# Mutating a minibinder against a fungal crystallin-like protein

The target is a Streptomyces killer toxin-like beta/gamma crystallin domain-containing protein from Sordariomycetes: MVRITAASVLAVAATYLQSVSAIKEIDLFSCFGDTQVGINKYFSLGTRAPTDSRVIFRCWADAGETNIDVGNVVTYNSGNNAGFLEYEPGDGWLYRHNFGKNVWNNTRNGKGWGAVVKIHIN

The starting design was an 80-residue minibinder: MSKKELEKKIKKFEKGFKKNFPYYMKHLKKKVKKFEKSLKEGKDPEEVLDFLDDIIMFIEAYTDMVLEQLEILLEEKAKL

This is the structural model for those sequences.
């Protein structure tokens, strides 16, 4: 039996909080408009819900890892980043997809990603 | 949004488009080459259609990203 103390819980929480890095979501104008690298600098996800006529983009800057809840993912652009994302396509399982730099692909691999629930930028 | 903030966003969009459109075209060319290669190599029809779908989605996605920004800028200008 593992003894769990308040100090142990706080140490785990602090470790978890310390492992969450500076990665942050940025607005579309910053994502698109950084003229040095622009859209090719940042990681982005494109989504299109069944009721939407357009793909909507969300972008992230800086290295690190974050849990997210982004459904209806149809495309991603790795920009100048390598890393991985994790997704739940609706079969009850969690999958990891690794990516390298300068990739802009739709989500046809495995036929639909459903929701992306984590991104990790090296 | 103030007039000054709007002017800054317009300049940021213009600079961004000028710089990132060549990167968009580079990716599009790569996707077109993959599609052409799949046809030349006689890949399964489903795989060939996947490459075509990748091209279509890519064009739609970039276009939608540009349109969203333009609509925001136009809406804010109309408020001034």
């Amino acid at each position: 039996m593992v003894r769990i103390t308040a100090a142990s819980v706080l140490a785990v929480a602090a470790t978890y909080l310390q492992s969450v890095s500076a990665i942050k979501e940025i607005d579309l104008f910053s994502c698109f408009g950084d003229t040095q690298v622009g859209i090719n600098k940042y990681f982005s996800l494109g989504t299109r819900a069944p009721t939407d006529s357009r793909v909507i983009f969300r972008c992230w800057a800086d290295a690190g890892e974050t849990n997210i809840d982004v459904g209806n993912v149809v495309t991603y652009n790795s920009g100048n980043n390598a890393g991985f994302l994790e997704y739940e396509p609706g079969d009850g399982w969690l999958y990891r997809h690794n990516f390298g730099k300068n990739v802009w692909n739709n989500t046809r691999n495995g036929k639909g990603w459903g929701a992306v629930v984590k991104i990790h930028i090296n | 949004m103030s007039k000054k903030e709007l002017e800054k966003k317009i300049k940021k969009f213009e600079k961004g488009f000028k710089k990132n459109f060549p990167y968009y075209m580079k990716h599009l060319k790569k996707k077109v080459k993959k599609f052409e290669k799949s046809l030349k190599e006689g890949k399964d029809p489903e795989e060939v259609l996947d490459f075509l779908d990748d091209i279509i989605m890519f064009i739609e996605a970039y276009t939608d990203m540009v349109l969203e920004q333009l609509e925001i800028l136009l809406e804010e200008k109309a408020k001034l």

The binder's two helices lay across a site that included the target's helical residues Leu28, Phe29 and Phe32, its strand residues Phe57 and Val74, and loops bearing Arg48, Arg54 and Trp104. Each trial mutated the current lead, the best design up to that point. All structures and outcomes here come from computed predictions of the interface, not from measurements.

## Trial 1: Tyr23 to Leu, Leu73 to Gly

With leucine in place of the binder's Tyr23 and glycine in place of Leu73, predicted affinity fell. Leu23, on the first helix, still touched target Asn40, but Gly73, on the second, gave up the contact with target Phe29, and the binder shifted. Glycine offers no side chain and tends to loosen helices, making it a plausible but unproven culprit.

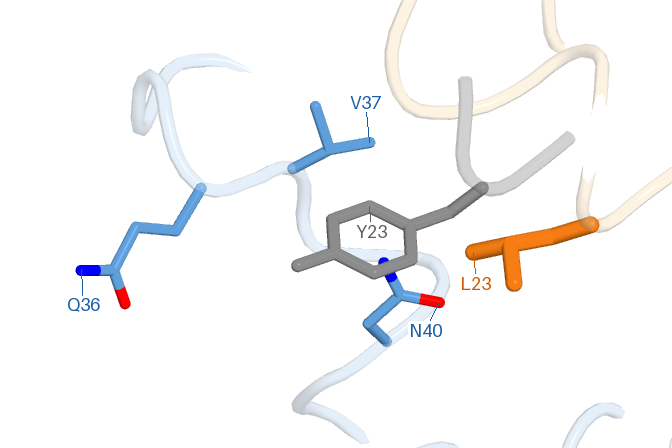
Leucine in place of Tyr23 near target Gln36, Val37 and Asn40, with the old side chain gray, the new one orange and the target's residues blue. Throughout, dashed lines are the polar contacts of just the one model drawn; the description keeps to bonds found in a majority of the models.

## Trial 2: Phe58 to His

Histidine in place of Phe58 raised predicted affinity. Both rings lay against target Trp104 from the second helix, and the binder's Tyr24 now joined in. A smaller, more polar ring may suit this loop while leaving room for a neighbor. This design became the current lead.

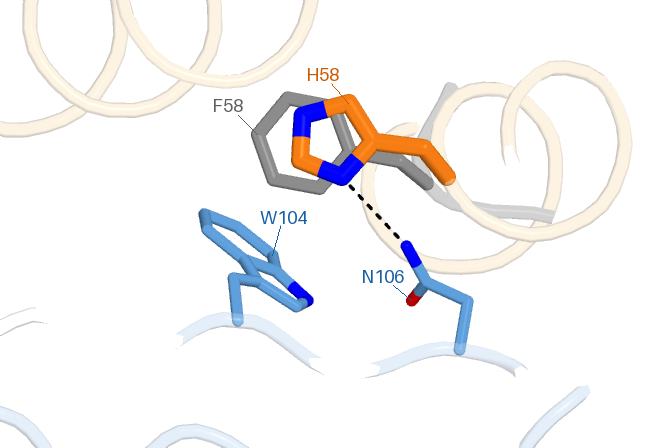
Histidine in place of Phe58, with target Trp104 and Asn106.

## Trial 3: His27 to Ala

Predicted affinity held steady with alanine in place of His27. On the first helix, histidine had hydrogen-bonded to target Asn102 and touched Val103 and Trp104, whereas alanine reached only Trp104. The other contacts apparently contributed little, and the lead stayed as it was.

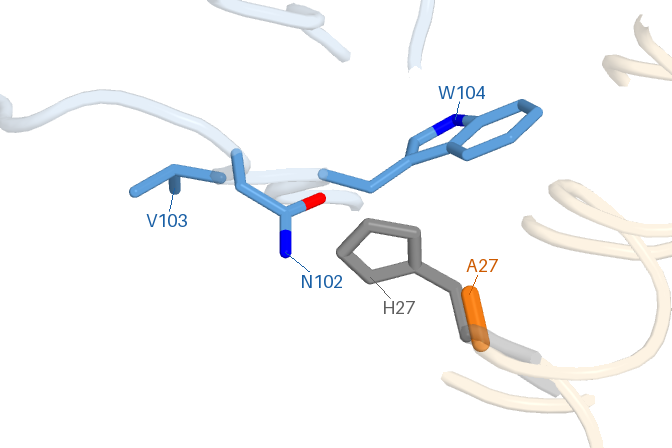
Alanine in place of His27, with target Asn102, Val103 and Trp104.

## Trial 4: Lys12 to Gln

Glutamine in place of Lys12 left predicted affinity about the same. This first-helix residue kept its contact with target Phe29, lost a hydrogen bond to Ser30 and picked up Gly33. A long, neutral side chain seemed an adequate substitute, but it was not adopted.

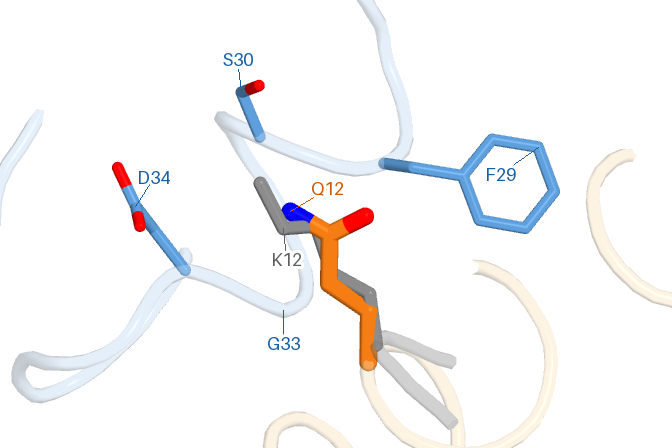
Glutamine in place of Lys12, with target Phe29, Ser30, Gly33 and Asp34.

## Trial 5: Gly16 to Glu

With glutamate in place of Gly16, predicted affinity dropped. Glycine had only grazed target Phe32 and Gly33. Glutamate met target Gln36 and Val37 in a shifted pose, and the binder's Lys12 and Phe13 came away from target Phe29. The first helix probably passed too close to the target here to fit a large, charged side chain.

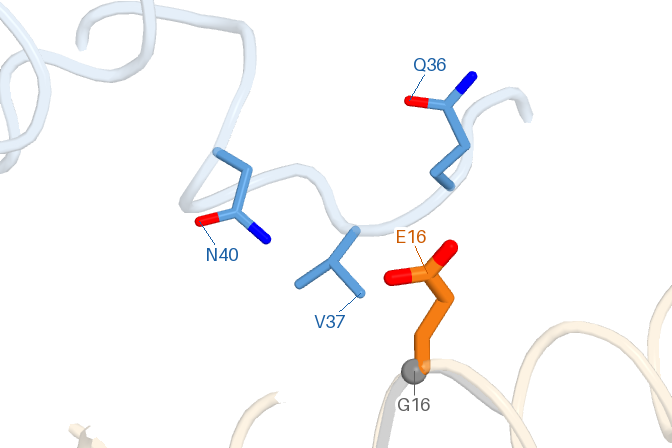
Glutamate in place of Gly16, with target Gln36, Val37 and Asn40 and the old binder laid onto the new pose.

## Trial 6: Gln69 to Met

Methionine in place of Gln69 made no real difference to predicted affinity. From the second helix it kept glutamine's contacts with target Leu28 and Phe29 and added Phe32. A greasy side chain looked natural on this hydrophobic patch, yet the extra contact brought no benefit, and the lead was unchanged.

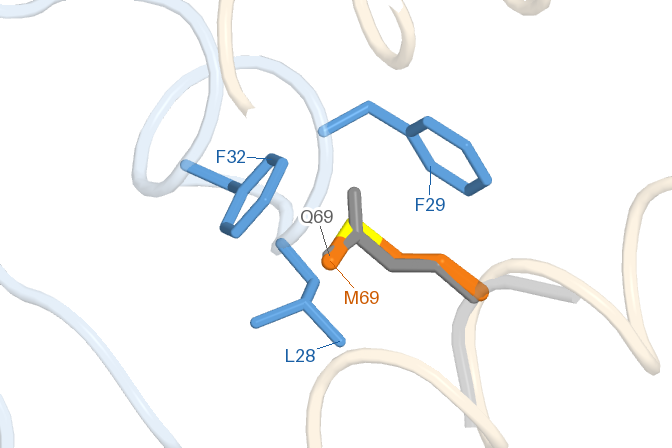
Methionine in place of Gln69, with target Leu28, Phe29 and Phe32.

## Trial 7: Tyr23 to Leu, Met65 to Leu

Leucine in place of both Tyr23 and Met65 lifted predicted affinity. In the current lead, Tyr23 had spread across target Gly38, Ile39, Asn40, Asn77 and Trp104, hydrogen-bonding to Asn77. Leu23 kept only Gly38, Ile39 and Asn40. On the second helix, Leu65 retained methionine's contacts with target Phe32 and Phe57 and added Leu28.

A less flexible, branched side chain may fill that hydrophobic hollow better, though neither mutation was tested alone. Both were carried forward.

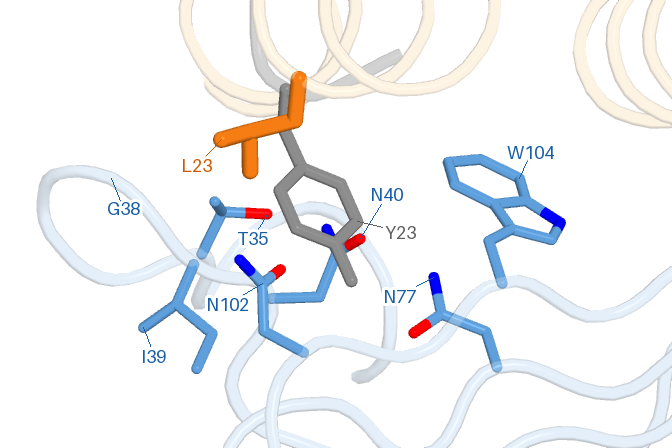
Leucine in place of Tyr23, with target Thr35, Gly38, Ile39, Asn40, Asn77, Asn102 and Trp104.

## Trial 8: Asn20 to Ser, Tyr62 to Phe

Predicted affinity declined with serine in place of Asn20 and phenylalanine in place of Tyr62. Asn20, on the first helix, had hydrogen-bonded to the backbone of target Phe32, while the shorter serine merely touched that residue. Phe62 sat against target Trp104 as tyrosine had. The lost bond was the likelier cause, although the pairing left this open.

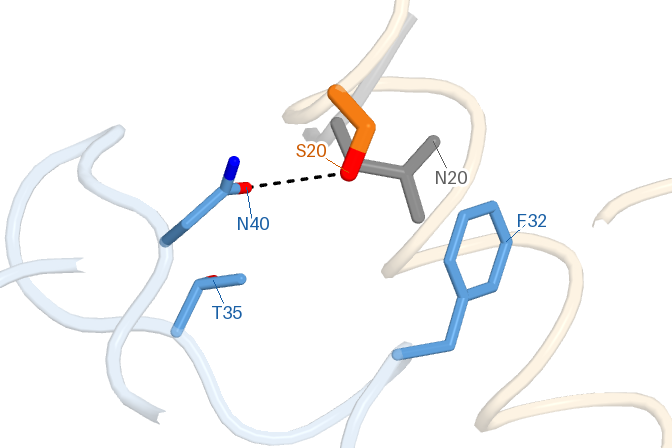
Serine in place of Asn20, with target Phe32, Thr35 and Asn40.

## Trial 9: Tyr24 to Phe, Met57 to Leu

Phenylalanine in place of Tyr24, together with leucine in place of Met57, left predicted affinity essentially level. Phe24 still met target Trp104, and Leu57, on the second helix, still met target Val74 and Asn106. These conservative swaps seemed to preserve the nonpolar packing, and neither was kept.

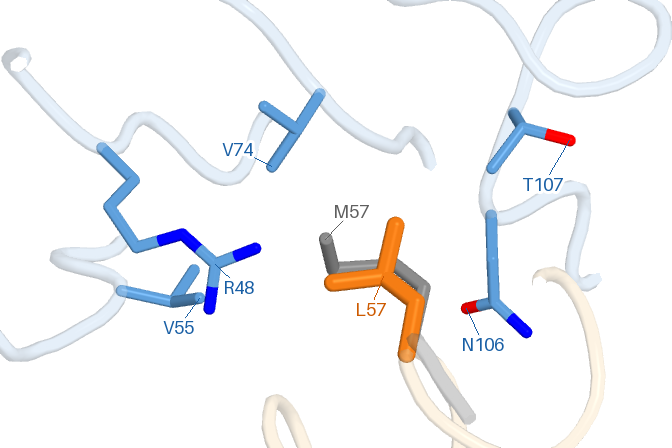
Leucine in place of Met57, with target Arg48, Val55, Val74, Asn106 and Thr107.

## Trial 10: His27 to Gln, Met57 to Leu

Putting glutamine in place of His27 and leucine in place of Met57 lowered predicted affinity. Gln27 stayed on target Trp104 but lost histidine's contact and hydrogen bond with Asn102. Leu57 again preserved methionine's partners, so suspicion fell on the glutamine.

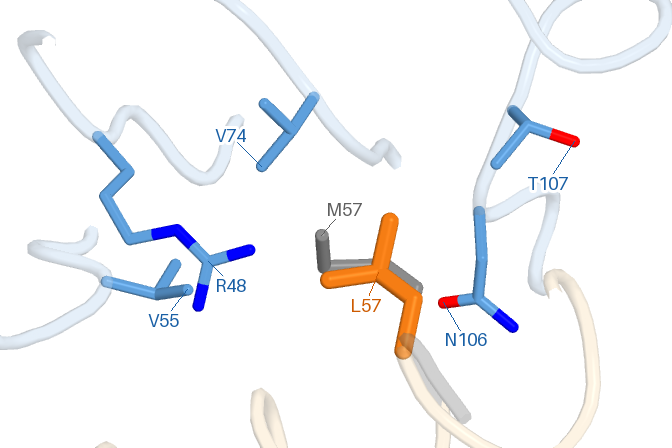
Leucine in place of Met57, with target Arg48, Val55, Val74, Asn106 and Thr107.

## Trial 11: His27 to Gln

Glutamine in place of His27, on its own, also made predicted affinity fall. Contact with target Asn102 vanished again, and a new salt bridge from the binder's Lys9 to target Asp27 did not compensate. Alanine had shed the same hydrogen bond without penalty in an earlier lead, so these contacts do not fully explain the result.

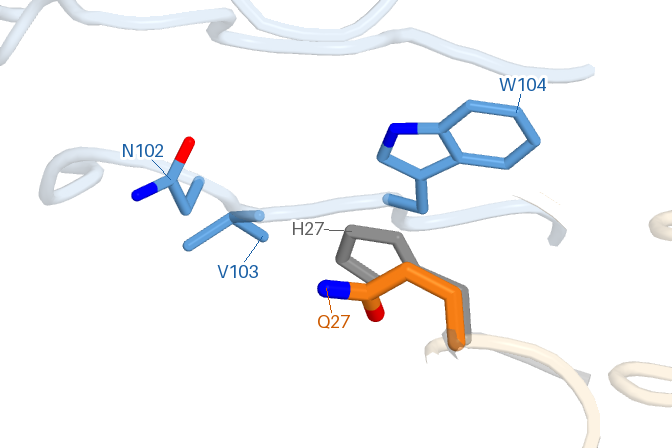
Glutamine in place of His27, with target Asn102, Val103 and Trp104.

## Trial 12: His27 to Gln, Gln69 to Asn

With glutamine in place of His27 and asparagine in place of Gln69, predicted affinity went down. This time Gln27 hydrogen-bonded to the backbone of target Asn102, while Asn69 kept target Phe29 and traded Leu28 for Phe32. The binder's Tyr24 also left target Trp104. Since Gln27 had been unfavorable alone, the trial said little about Asn69.

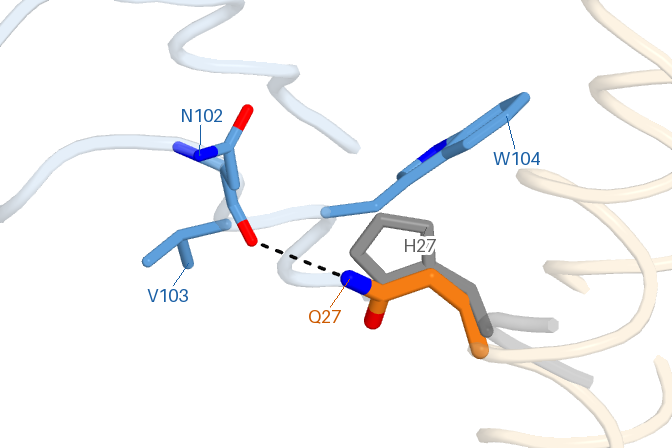
Glutamine in place of His27, with target Asn102, Val103 and Trp104.

## Trial 13: Gln69 to Val

Valine in place of Gln69 reduced predicted affinity. Like methionine, it added target Phe32 to Leu28 and Phe29, but the binder's Lys12 and His27 lost their hydrogen bonds to target Ser30 and Asn102. Valine branches close to the backbone, which may have disturbed how the helices sat. Hydrophobicity alone was evidently not enough here.

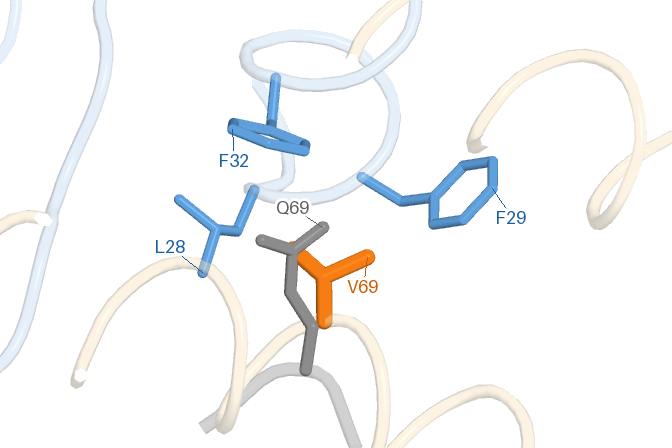
Valine in place of Gln69, with target Leu28, Phe29 and Phe32.

## Trial 14: Asn20 to Trp, Lys31 to Asn

Predicted affinity fell sharply with tryptophan in place of Asn20 and asparagine in place of Lys31. The original first-helix residues had hydrogen-bonded to the target backbone, Asn20 at Phe32 and Lys31 at Trp104. Both bonds disappeared: Trp20 leaned on target Thr35 and Ile39, Asn31 found no stable partner, and the binder moved. Too much bulk at one position and too little reach at the other could each have contributed.

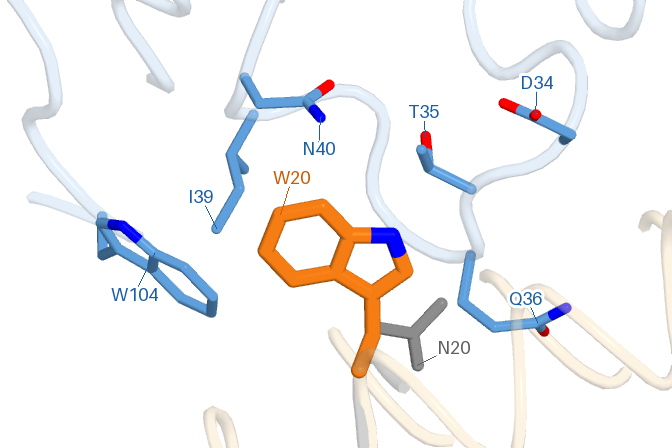
Tryptophan in place of Asn20, with target Asp34, Thr35, Gln36, Ile39, Asn40 and Trp104 and the old binder laid onto the new pose.

## Trial 15: Asn20 to Ser, Glu68 to Phe

Serine in place of Asn20 and phenylalanine in place of Glu68 brought a large fall in predicted affinity. Ser20 bonded to the backbone of target Val37 instead of Phe32. On the second helix, Phe68 kept target Leu28 but exchanged Ile56 for Phe32. The pose changed, pulling the binder's Lys12 and Phe13 off target Phe29. The new ring may have crowded the hydrophobic patch, though its effect could not be separated from serine's.

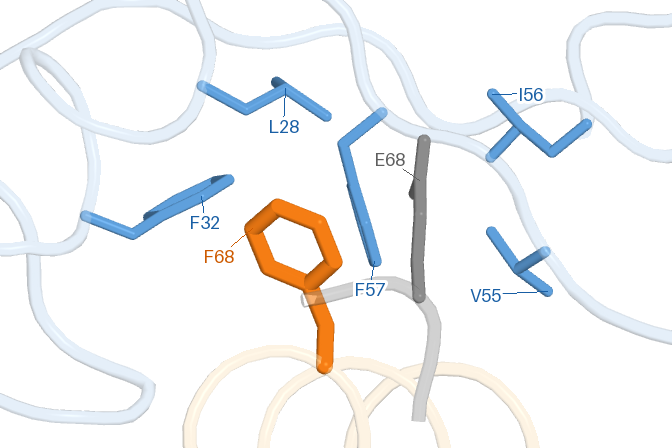
Phenylalanine in place of Glu68, with target Leu28, Phe32, Val55, Ile56 and Phe57.

## Trial 16: Tyr62 to Phe, Gln69 to Asn

With phenylalanine in place of Tyr62 and asparagine in place of Gln69, predicted affinity rose. Phe62 only brushed target Trp104, which tyrosine had rested against, and Asn69 swapped target Leu28 for Phe32 while keeping Phe29. The binder's Phe13 and Phe17 both gained contact with target Phe32.

Slightly smaller side chains may have let the helices settle around that ring. Each mutation had earlier appeared in a losing pair, and neither could take sole credit now. Both entered the current lead.

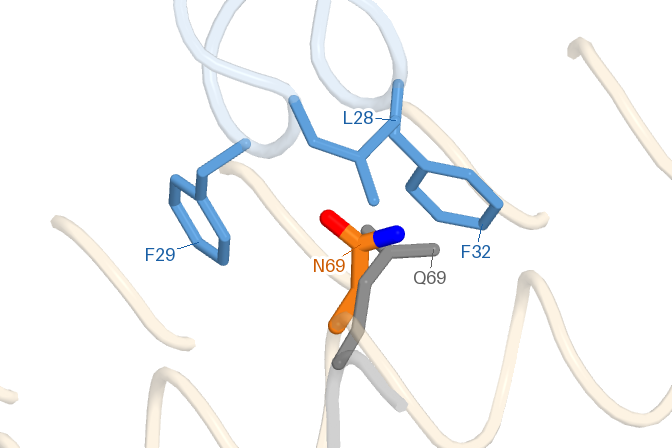
Asparagine in place of Gln69, with target Leu28, Phe29 and Phe32.

## Trial 17: Lys12 to Glu, Ile72 to Leu

Glutamate in place of Lys12 and leucine in place of Ile72 sent predicted affinity steeply down. Lys12 had lain against target Phe29 and Gly33 and hydrogen-bonded to the Gly33 backbone, but Glu12 hardly reached either. Leu72 kept isoleucine's contact with target Phe29. Unlike lysine or the tolerated glutamine, glutamate cannot donate a hydrogen bond to a backbone carbonyl, which made it the likelier cause.

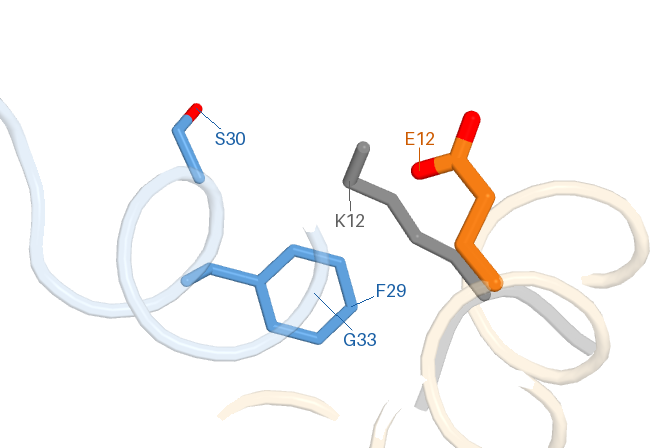
Glutamate in place of Lys12, with target Phe29, Ser30 and Gly33.

## Trial 18: Asp53 to Glu

Predicted affinity fell with glutamate in place of Asp53. Both acids only skimmed target Thr107 and Gly110 from the second helix, so the contacts offered no explanation.

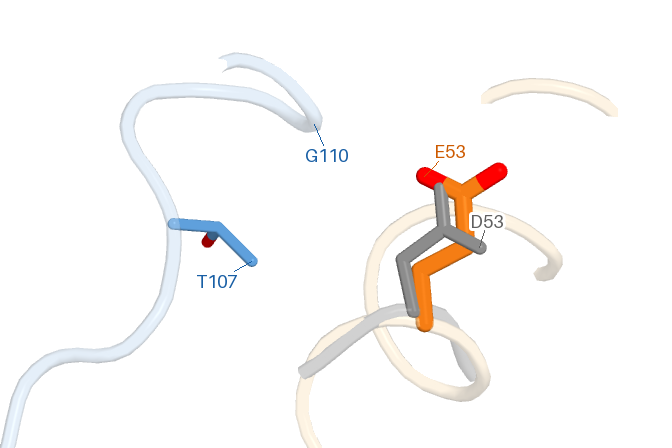
Glutamate in place of Asp53, with target Thr107 and Gly110.

## Trial 19: Lys26 to Glu, His27 to Gln

Glutamate in place of Lys26, combined with glutamine in place of His27, decreased predicted affinity. Neither residue at position 26 engaged the target consistently. Gln27 kept target Trp104 and gained a bond to the Asn102 backbone but lost Val103, and the binder's Asn20 lost its bond to the backbone of target Ile39. The result matched the other Gln27 designs, though the charge reversal may also have mattered.

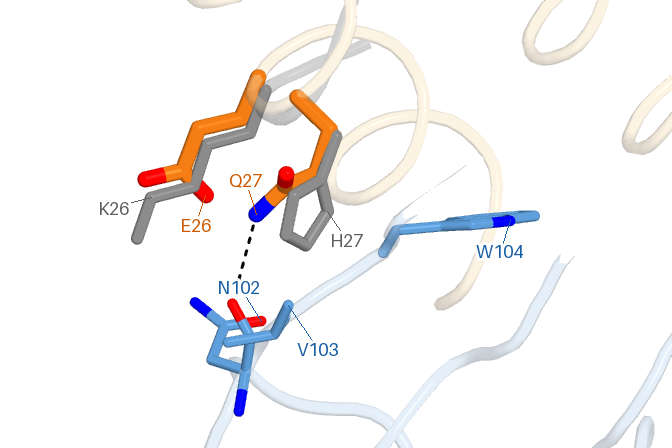
Glutamine in place of His27 and glutamate in place of Lys26, with target Asn102, Val103 and Trp104.

## The final design

The best design came from trial 16 and carried Leu23, His58, Phe62, Leu65 and Asn69. Its predicted affinity was far above that of the start, and its interface was modelled with confidence.

Final sequence: MSKKELEKKIKKFEKGFKKNFPLYMKHLKKKVKKFEKSLKEGKDPEEVLDFLDDIIMHIEAFTDLVLENLEILLEEKAKL

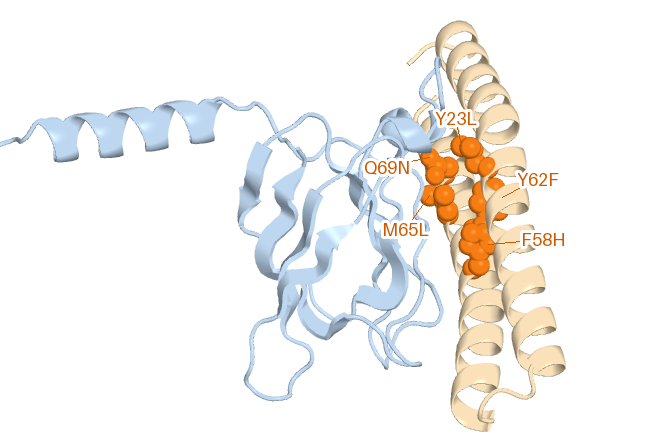
The final complex, with the target pale blue, the binder pale orange and the side chains that differ from the start as orange spheres.

## What this target wants

The predictions favor close packing around the target's Leu28, Phe29, Phe32 and Phe57. The binder supplied it with phenylalanines at 13 and 17 and aliphatic side chains at 65, 66, 72 and 73. Leu65 was favored together with Leu23, and the compact Asn69 together with Phe62. Beside target Trp104, histidine was preferred to phenylalanine at binder position 58, and histidine or alanine suited position 27.

Around that core, the models favor keeping polar side chains that reach the target's backbone, notably the binder's Lys12, Asn20 and Lys31. The binder's Glu60 and Glu71 formed salt bridges with target Arg48 and Arg54, although neither was varied.

On the binder, the predictions argue against glutamate at 16 or 53, glutamine at 27 and valine at 69. With less certainty, because they came in pairs, they also disfavor glutamate at 12, serine or tryptophan at 20, asparagine at 31, phenylalanine at 68 and glycine at 73. Above all, they favor preserving the pose, since every trial that shifted it lowered predicted affinity.